Tuning a Minibinder Against a Bacterial Hydrolase, Mutation by Mutation

The target is L-2-amino-thiazoline-4-carboxylic acid hydrolase from the bacterium Ktedonosporobacter rubrisoli, and the stretch used here may be only one domain of it. The binder is a minibinder of 77 residues.

Target sequence: MEVQQNMSEYVVSPENSRAEIEAVIAAFLGELERAVAQRKDASELMTAIQAKREELALAYQDRAVDEYARYNLQLTSVVLAAYQVLGDVWPHAELIALLRHALIDTTRAYVQQMTASSLDQAADPFKTMVAASKAREAHFFGAGFHFERERDDDQAYLLNVRSCFYHNFFVDHEAPELTPLFCDYDANWIEAIDPARHGLRFERPTTIGYGGKFCPFHFYRTERGNRQ
Starting binder sequence: REELRRAAEDLIRKYRARGNTINADFLLQQYRRVFGNDDDSASEPIVARLAAIVYFLDVLFRLTPGEGDDPYFSFWI

Backbone model:
């Protein structure tokens, strides 16, 4: 129990989950505003994105089965809104690259540093990561995602995501090509894991967004290196 | 650019006053990449990264209760 106290638990709770999502949205929109800043219609585009995101979230709100899905709906709605509005004035490949950058690169340094620091300080990084995953399953993702725990012991935590709220939203809006951006976001924390230093390895050979039948989020305890 | 500098400096002070030294130190590190050199030579991508981080951490500061030195730990799955 005392290990959880020493992680300086920024507890995954409804309030913190909403704040995290709003912070990601703010960084995303700020980057988009910068990208369109030289255009004469920049203000109109940003206003249209905000109006469209509100429209999309309102229209889909009955499909958000709990408060966590309602928070995540804000994020999927703003990404889709940007895709739809900017799609009229931006070449497709460049738009996808911009959205990927605005979603992922804006928070990369922070997420990588905080993840690595937490694992570096943890007495048992494998248990730390599994505990963090379980907390986020319940209090960040919620019932909008279908999780199946194939294995949960001291050597492996094999979590399978059978249904993904992000993908369902984008499929329902004929934009499944946007799901991979959310999958790619995970590189920010995945790349912070050093198997030798942390005694922990992560594998995700496919995702639903990239055409897989499910997303395996598989964590394995490995032998820790001797340089402590 | 001057507005970004003031916003970043203010946010660093706010996180330090709350006792969140981890977020304050991270933000200072990013701030120094842009403003740690007197010749204003920071590239547009580096300046943009600081701006995005300020947006992110400002929202996080305002919407979460402070808890001294406890670091923010988060990742997506």
């Amino acid at each position: 129990m005392e290990v959880q106290q020493n992680m300086s638990e920024y507890v995954v709770s409804p309030e913190n989950s909403r704040a995290e999502i709003e912070a990601v949205i703010a960084a995303f929109l700020g980057e988009l505003e910068r990208a369109v800043a030289q255009r004469k219609d920049a203000s109109e585009l940003m206003t249209a994105i905000q109006a469209k995101r509100e429209e999309l979230a309102l229209a889909y709100q009955d499909r958000a089965v709990d408060e966590y899905a309602r928070y995540n709906l804000q994020l999927t709605s703003v990404v889709l809104a940007a895709y739809q509005v900017l799609g009229d004035v931006w070449p497709h490949a460049e738009l996808i690259a911009l959205l990927r950058h605005a979603l992922i690169d804006t928070t990369r340094a922070y997420v990588q540093q905080m993840t690595a620091s937490s694992l570096d300080q943890a007495a048992d990084p494998f248990k730390t990561m599994v505990a963090a995953s379980k907390a986020r399953e319940a209090h960040f993702f919620g019932a909008g995602f279908h999780f199946e725990r194939e294995r949960d012991d001291d050597q492996a935590y094999l979590l399978n995501v059978r249904s993904c709220f992000y993908h369902n939203f984008f499929v329902d809006h004929e934009a499944p090509e946007l799901t991979p951006l959310f999958c790619d976001y995970d590189a920010n924390w995945i790349e912070a894991i050093d198997p030798a230093r942390h005694g922990l390895r992560f594998e995700r050979p496919t995702t639903i967004g990239y055409g897989g039948k499910f997303c395996p989020f598989h964590f394995y305890r490995t032998e820790r290196g001797n340089r402590q | 650019r001057e507005e970004l500098r003031r916003a970043a400096e203010d946010l660093i002070r706010k996180y330090r006053a709350r006792g969140n030294t981890i977020n304050a130190d991270f933000l200072l590190q990013q701030y120094r990449r842009v403003f740690g050199n007197d010749d204003d030579s920071a590239s547009e991508p580096i300046v943009a990264r600081l701006a995005a981080i300020v947006y992110f951490l400002d929202v996080l500061f305002r919407l979460t209760p402070g808890e001294g030195d406890d670091p923010y730990f988060s990742f997506w799955i």

Nothing here is measured: both the structures and the binding effects are computed, the effects being read from modelled complexes and how good their interfaces look.

In the starting model, the binder uses two helices and a tail. On helix 2, Ile22, Asn23 and Phe26 meet a target helix around Tyr110, Gln113 and Met114. Helix 3 runs from Ala48, near the target's Arg34, to Leu63, near its Ala19 and Glu22, with Phe56 in the middle against Ala23, Val24, Thr107 and Tyr110. The C-terminal loop, Phe73 to Ile77, reaches target residues that include Arg136, Phe140, Phe141 and Trp189.

Each candidate below carries two mutations, made on the best design so far. Try to guess each result from the mutations alone before reading on.

1. The first candidate combines Phe56Leu and Thr64Ser. Predicted outcome of the pair: it destabilizes the complex with the target, and the starting design remains the best so far. Leu56 still packs against the target's Ala23 and Thr107 but loses Val24 and Tyr110, perhaps because leucine is smaller and has no ring. Position 64, in a loop, only grazes the target before and after. The binder's Phe75 gains contacts with Glu20, Ala23 and Val24, yet these do not rescue the candidate.

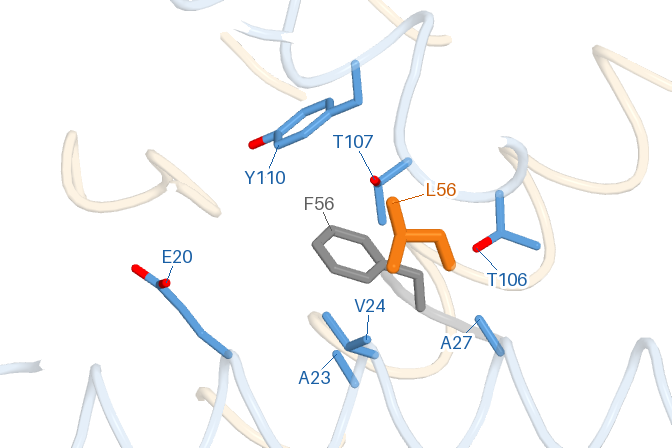
Phe56Leu beside target residues Ala23, Val24, Thr107 and Tyr110, with the old side chain gray, the new one orange and the target's residues blue. Only one of the repeated predictions is pictured each time, with dashes for its possible hydrogen bonds; the text follows the consensus of the predictions, so the two can differ.

2. Next come Phe26Thr and Trp76Asp. Per the model, this pair probably lowers affinity for the target by a wide margin, so it is dropped. In the starting design, Phe26 packs on Ala109, Tyr110, Gln113 and Met114, while Trp76 sits against Val24, Leu75, Phe140 and Tyr185. The model cannot place this candidate reliably, so its new contacts cannot be read. A likely reason is that both mutations replace a large aromatic side chain with a smaller polar one, but the two effects cannot be separated.

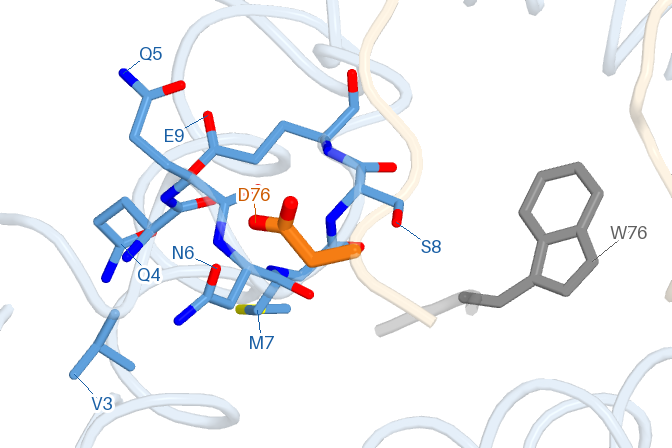
Trp76Asp, with the variant laid onto the earlier design's pose, near target residues Gln4, Gln5, Asn6 and Met7.

3. This candidate carries Leu57Trp and Ile77Trp. When introduced into this binder, the two together are predicted to impair binding to the target severely, and the starting design stays in front. Leu57, on helix 3, packs on the target's Tyr110; Ile77, at the very end of the tail, packs on Phe141 and Phe217. Tryptophan is greasy too, but far bulkier, and may not fit at one or both sites. With no trustworthy placement, the model cannot say which.

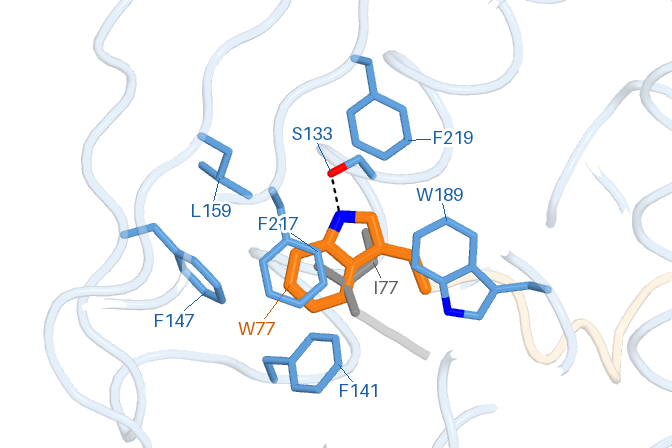
Ile77Trp near target residues Phe141, Trp189, Phe217 and Phe219.

4. Here the mutations are Leu63Ile and Pro71Glu. The binder bearing them is predicted to stick to the target worse than the best design so far, which is kept. Leu63, near the end of helix 3, touches Ala19 and Glu22; Ile63 keeps Glu22, swaps Ala19 for Ala23, and is just as greasy, so a change of shape may matter more than polarity. Phe56 also loses Val24, while Tyr55 gains Ala27. Position 71 has no steady contact with the target in either version.

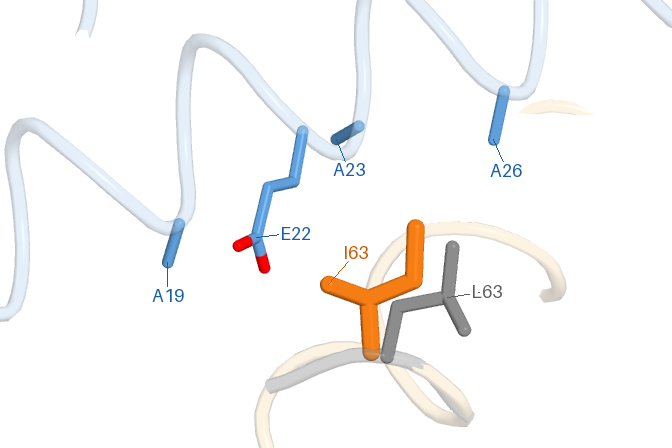
Leu63Ile, with the old binder laid onto the new pose, near target residues Ala19, Glu22 and Ala23.

5. Phe26Trp is now paired with Leu60Ile. For this binder, the pair is expected to hinder binding strongly, and it is not carried forward. Phe26 fills a site lined by the target's Ala109, Tyr110, Gln113 and Met114, and Leu60 packs on Ala19. The new side chains have no reliable placement. Tryptophan keeps the aromatic character at position 26, so its extra bulk may be the trouble, though Leu60Ile could share the blame.

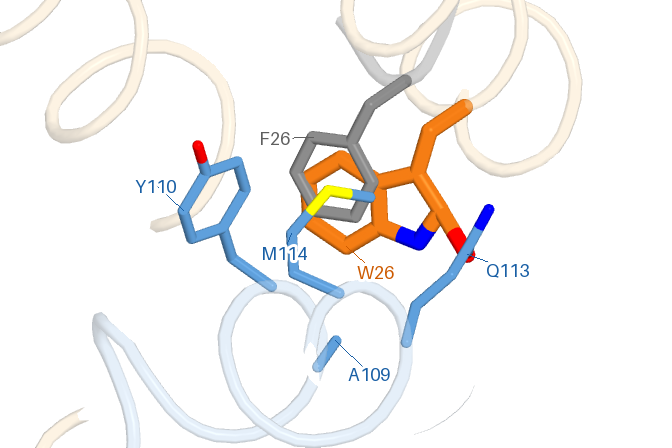
Phe26Trp near target residues Ala109, Tyr110, Gln113 and Met114.

6. This candidate joins Ala52Gln to Trp76Phe. Predicted outcome: the pair destabilizes the complex with the target, and the starting design is retained. Gln52 contacts Ala109 instead of Thr106. Phe76, smaller than tryptophan, makes only slight contact with Glu20, Arg136 and Trp189, which may leave that region poorly filled. The whole binder also shifts: Asn23 loses its hydrogen bond to Tyr110 and Phe26 loses Ala109, while Arg49, Ile53 and Leu63 pick up new contacts.

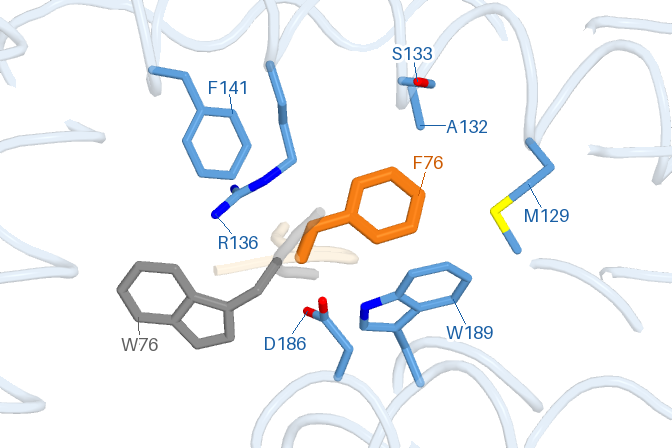
Trp76Phe near target residues Arg136, Phe141, Asp186 and Trp189.

7. The mutations are Phe26Met and Asp70Asn. Per the model, they probably lower affinity for the target by a large amount, so the best design so far is unchanged. Met26 still packs on Tyr110, Gln113 and Met114 but loses Ala109; it is greasy, yet lacks the aromatic ring. Position 70 moves from brushing Ser8 to brushing Tyr10. The binder shifts, costing Ala52 its contact with Thr106 and Phe56 its contact with Val24. New hydrogen bonds from Gln30 to Gln113 and from Tyr55 to Arg34 do not make up for it.

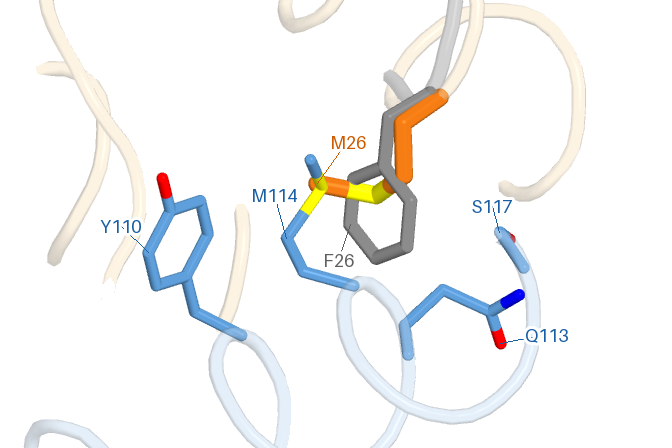
Phe26Met, with the old binder laid onto the new pose, near target residues Tyr110, Gln113 and Met114.

8. Phe26Ile and Phe56Ser arrive together. When introduced into this binder, they are predicted to impair binding to the target drastically, and neither is kept. Phe26 and Phe56 both reach the target's Tyr110 from neighboring helices. The pair removes both rings and puts a small polar serine at position 56, which probably leaves greasy surface uncovered. The model finds no dependable arrangement, so the two losses cannot be weighed separately.

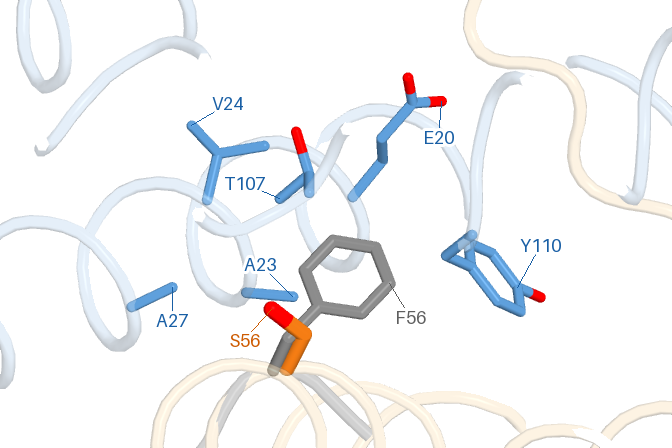
Phe56Ser, with the variant laid onto the earlier design's pose, near target residues Ala23, Val24, Thr107 and Tyr110.

9. This candidate has Ala52Tyr and Phe56Val. The binder bearing them is predicted to stick to the target worse than the best design so far, which again survives. Tyr52 looks productive: it hydrogen-bonds to Glu31 and His101 and packs on Glu31 and Thr106. Val56, however, only skims Ala27, Thr106 and Thr107, perhaps because it is too small to replace phenylalanine. Asn23 and Phe26 also lose contacts on helix 2, so added hydrogen bonds do not guarantee a better interface.

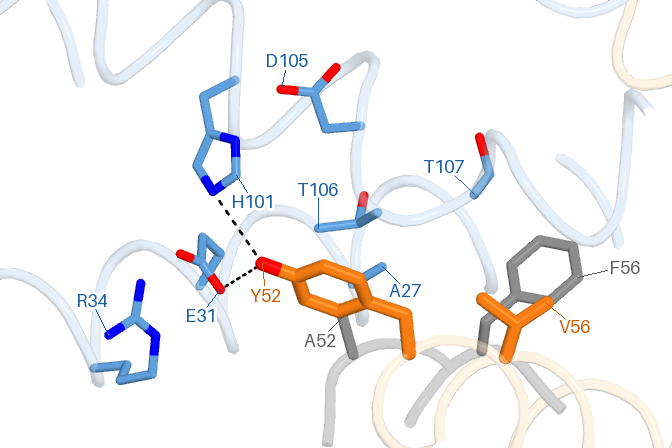
Phe56Val and Ala52Tyr near target residues Glu31, His101, Thr106 and Thr107.

10. Ala51Asp is combined with Pro65Asn. For this binder, the pair is expected to hinder binding badly, and it is set aside. On helix 3, Ala51 just grazes the target's Arg34, whereas Asp51 forms a salt bridge with it, as opposite charges can. Position 65 has no steady contact either way, and Leu63 loses Ala19. The contacts do not explain so large a drop.

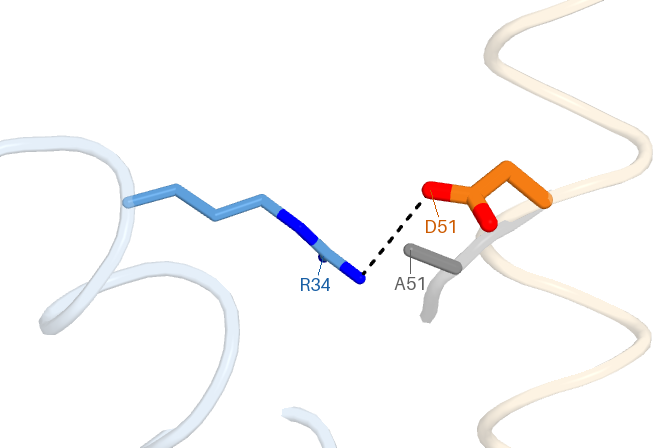
Ala51Asp near the target's Arg34.

11. The pair is Ala52Arg and Phe56Glu. Predicted outcome: it strongly destabilizes the complex with the target, and the starting design holds its place. Ala52 is a small residue against Thr106, and Phe56 a large greasy one against Ala23, Val24, Thr107 and Tyr110. Both become charged, and charge is probably a poor match for the mostly greasy site around position 56. No confident placement emerges to show what each does.

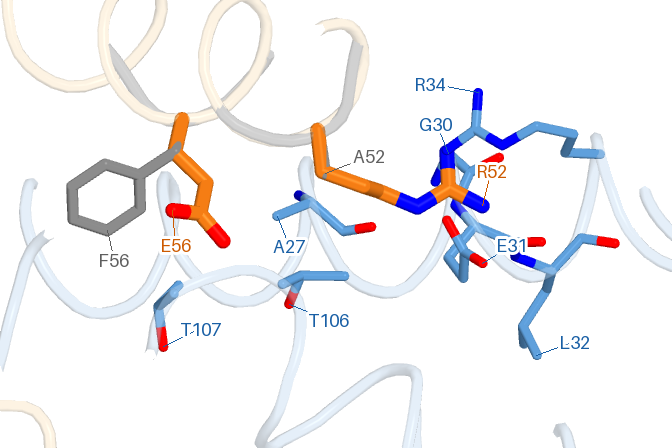
Phe56Glu and Ala52Arg, with the variant laid onto the earlier design's pose, near target residues Ala27, Glu31, Thr106 and Thr107.

12. Now Phe56Ser appears with Tyr72Phe. Per the model, the pair probably lowers affinity for the target by a wide margin, and it is rejected. This time the placement can be read: Ser56 merely brushes Thr107, so most of the old phenylalanine's contact is gone, as its small size would suggest. In the loop, Phe72 trades faint touches on Tyr10, Tyr110 and Met114 for faint touches on Met114 and Thr115. Pro71 gains contact with Tyr10.

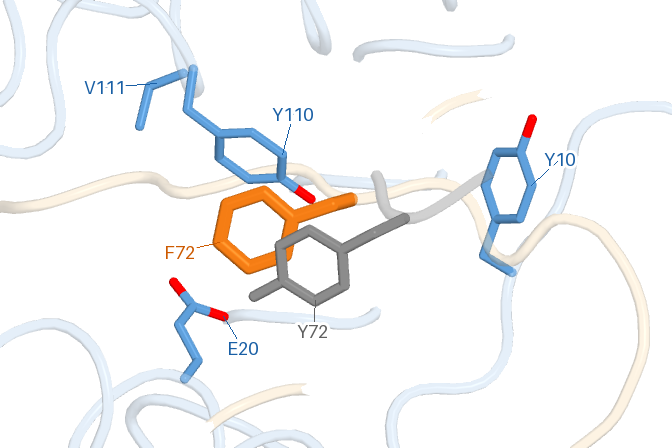
Tyr72Phe near target residues Tyr10, Glu20, Tyr110 and Val111.

13. Phe73Tyr and Ser74Val change two neighbors in the loop. When introduced into this binder, they are predicted to improve binding to the target, and both are carried forward in a new best design so far. Tyr73 gives up Ser118 and Ala132 and only grazes Glu20. Val74 packs on Tyr10, a plausible match for a greasy side chain, and its backbone hydrogen-bonds to Arg136, which Ser74 also bonded. Trp76 gains Phe219 and Ile77 gains Phe182. The gain belongs to the pair.

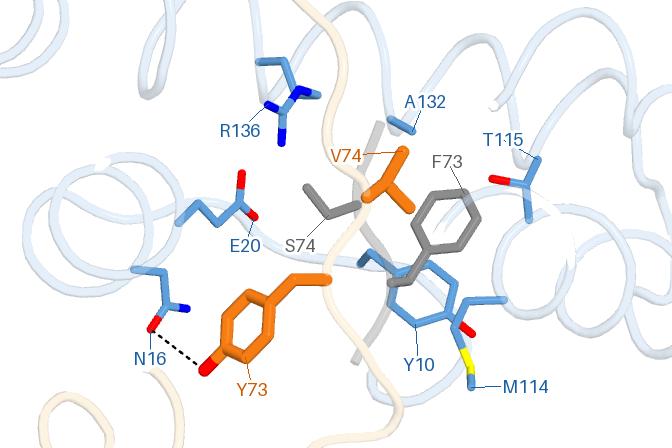
Phe73Tyr and Ser74Val near target residues Tyr10, Glu20, Ala132 and Arg136.

14. On that new background come Phe26Met and Phe75Ile. The binder bearing them is predicted to stick to the target far worse than the best design so far, which stays as it is. Phe75 now packs on Glu20, Tyr110 and Val111, but Ile75 makes only light contact with Val111, Thr115, Arg136 and Trp189, perhaps for want of a ring. Met26 again misses Ala109. Helix 3 also loses Ala48's contact with Arg34 and Ala52's with Thr106.

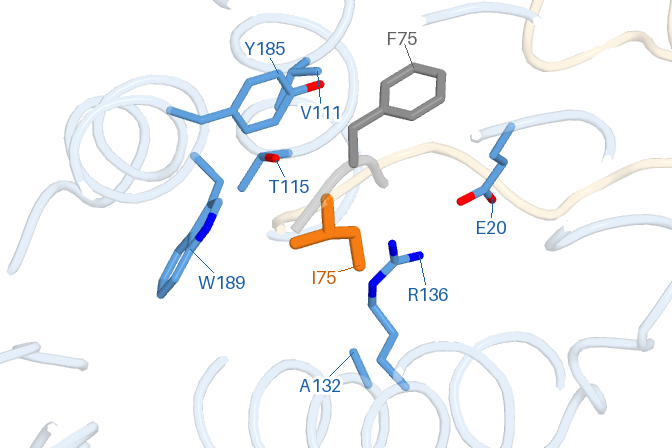
Phe75Ile near target residues Glu20, Val111, Arg136 and Trp189.

15. Pro71Tyr is tested with Ile77Tyr. For this binder, the pair is predicted to be binding-neutral, so it is not carried forward. Tyr71, like Pro71, has no steady contact. Tyr77 keeps Tyr166, Phe182 and the backbone hydrogen bond to Asp186, and exchanges Tyr185 for Phe141. Tyrosine is large but still partly greasy, which may be why it is tolerated. Trp76 loses Phe219.

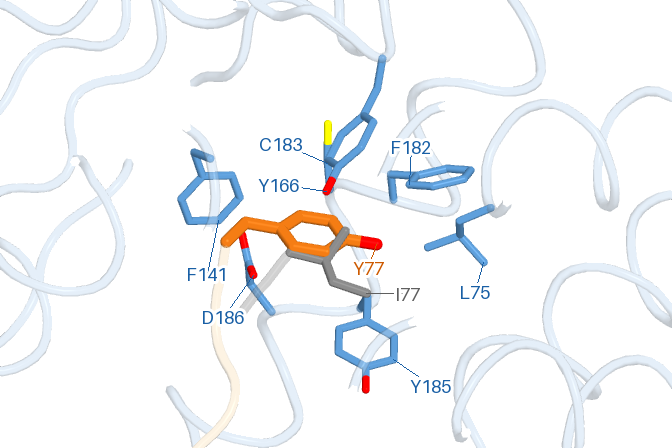
Ile77Tyr near target residues Phe141, Tyr166, Phe182 and Asp186.

16. The mutations are Ile22Lys on helix 2 and Tyr55Lys on helix 3. Predicted outcome: the pair stabilizes the complex with the target, and both lysines join the best design so far. Lys22 keeps Met114 and adds a hydrogen bond to Gln121, which a polar side chain can do and isoleucine cannot. Lys55 still packs on Gly30. Ile53 gains Tyr110, while Gln29 loses its hydrogen bond to Gln113. The two lysines are not tested apart.

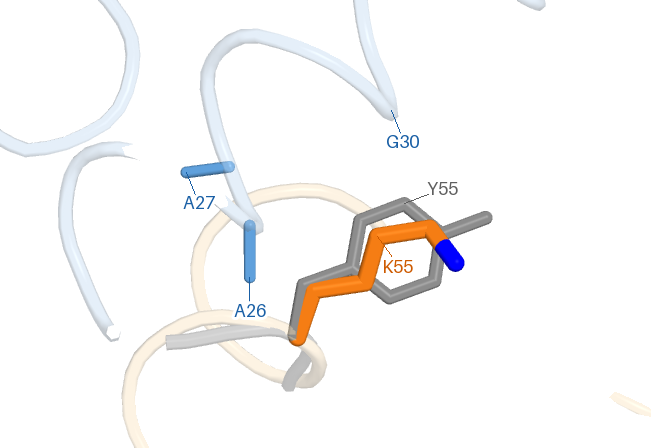
Tyr55Lys near target residues Ala26, Ala27 and Gly30.

The last candidate is therefore the overall best. It carries Ile22Lys, Tyr55Lys, Phe73Tyr and Ser74Val, and is predicted to bind far better than the starting design, with a confidently modelled interface.

Final binder sequence: REELRRAAEDLIRKYRARGNTKNADFLLQQYRRVFGNDDDSASEPIVARLAAIVKFLDVLFRLTPGEGDDPYYVFWI

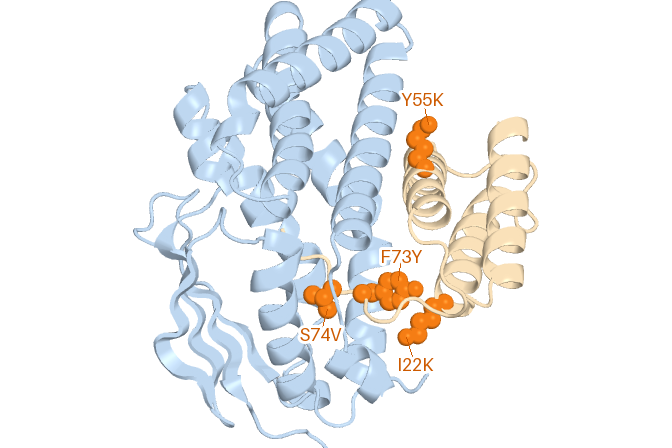
The whole final complex, with the target pale blue, the binder pale orange and the side chains that differ from the start shown as orange spheres.

What does this target want from a binder? The predictions favor phenylalanine at position 26, against Ala109, Tyr110, Gln113 and Met114: threonine, tryptophan, methionine and isoleucine all appear in much weaker candidates, though never alone. They also favor phenylalanine at 56, where leucine and valine accompany plain losses and serine and glutamate large ones, again always with a partner.

In the tail, keeping Trp76 and Phe75 looks wise, Tyr73 and Val74 help as a pair, and position 77 appears to accept isoleucine or tyrosine. Lysines at 22 and 55 are favored together, where they can keep greasy contacts and, at 22, add a polar one. Leucine is the safer choice at 57, 60 and 63, and alanine at 52, though each rests on paired evidence.

What to avoid, on these predictions, is shrinking or charging the aromatic anchors, or trusting one new polar contact, such as the salt bridge from Asp51, to signal a better binder.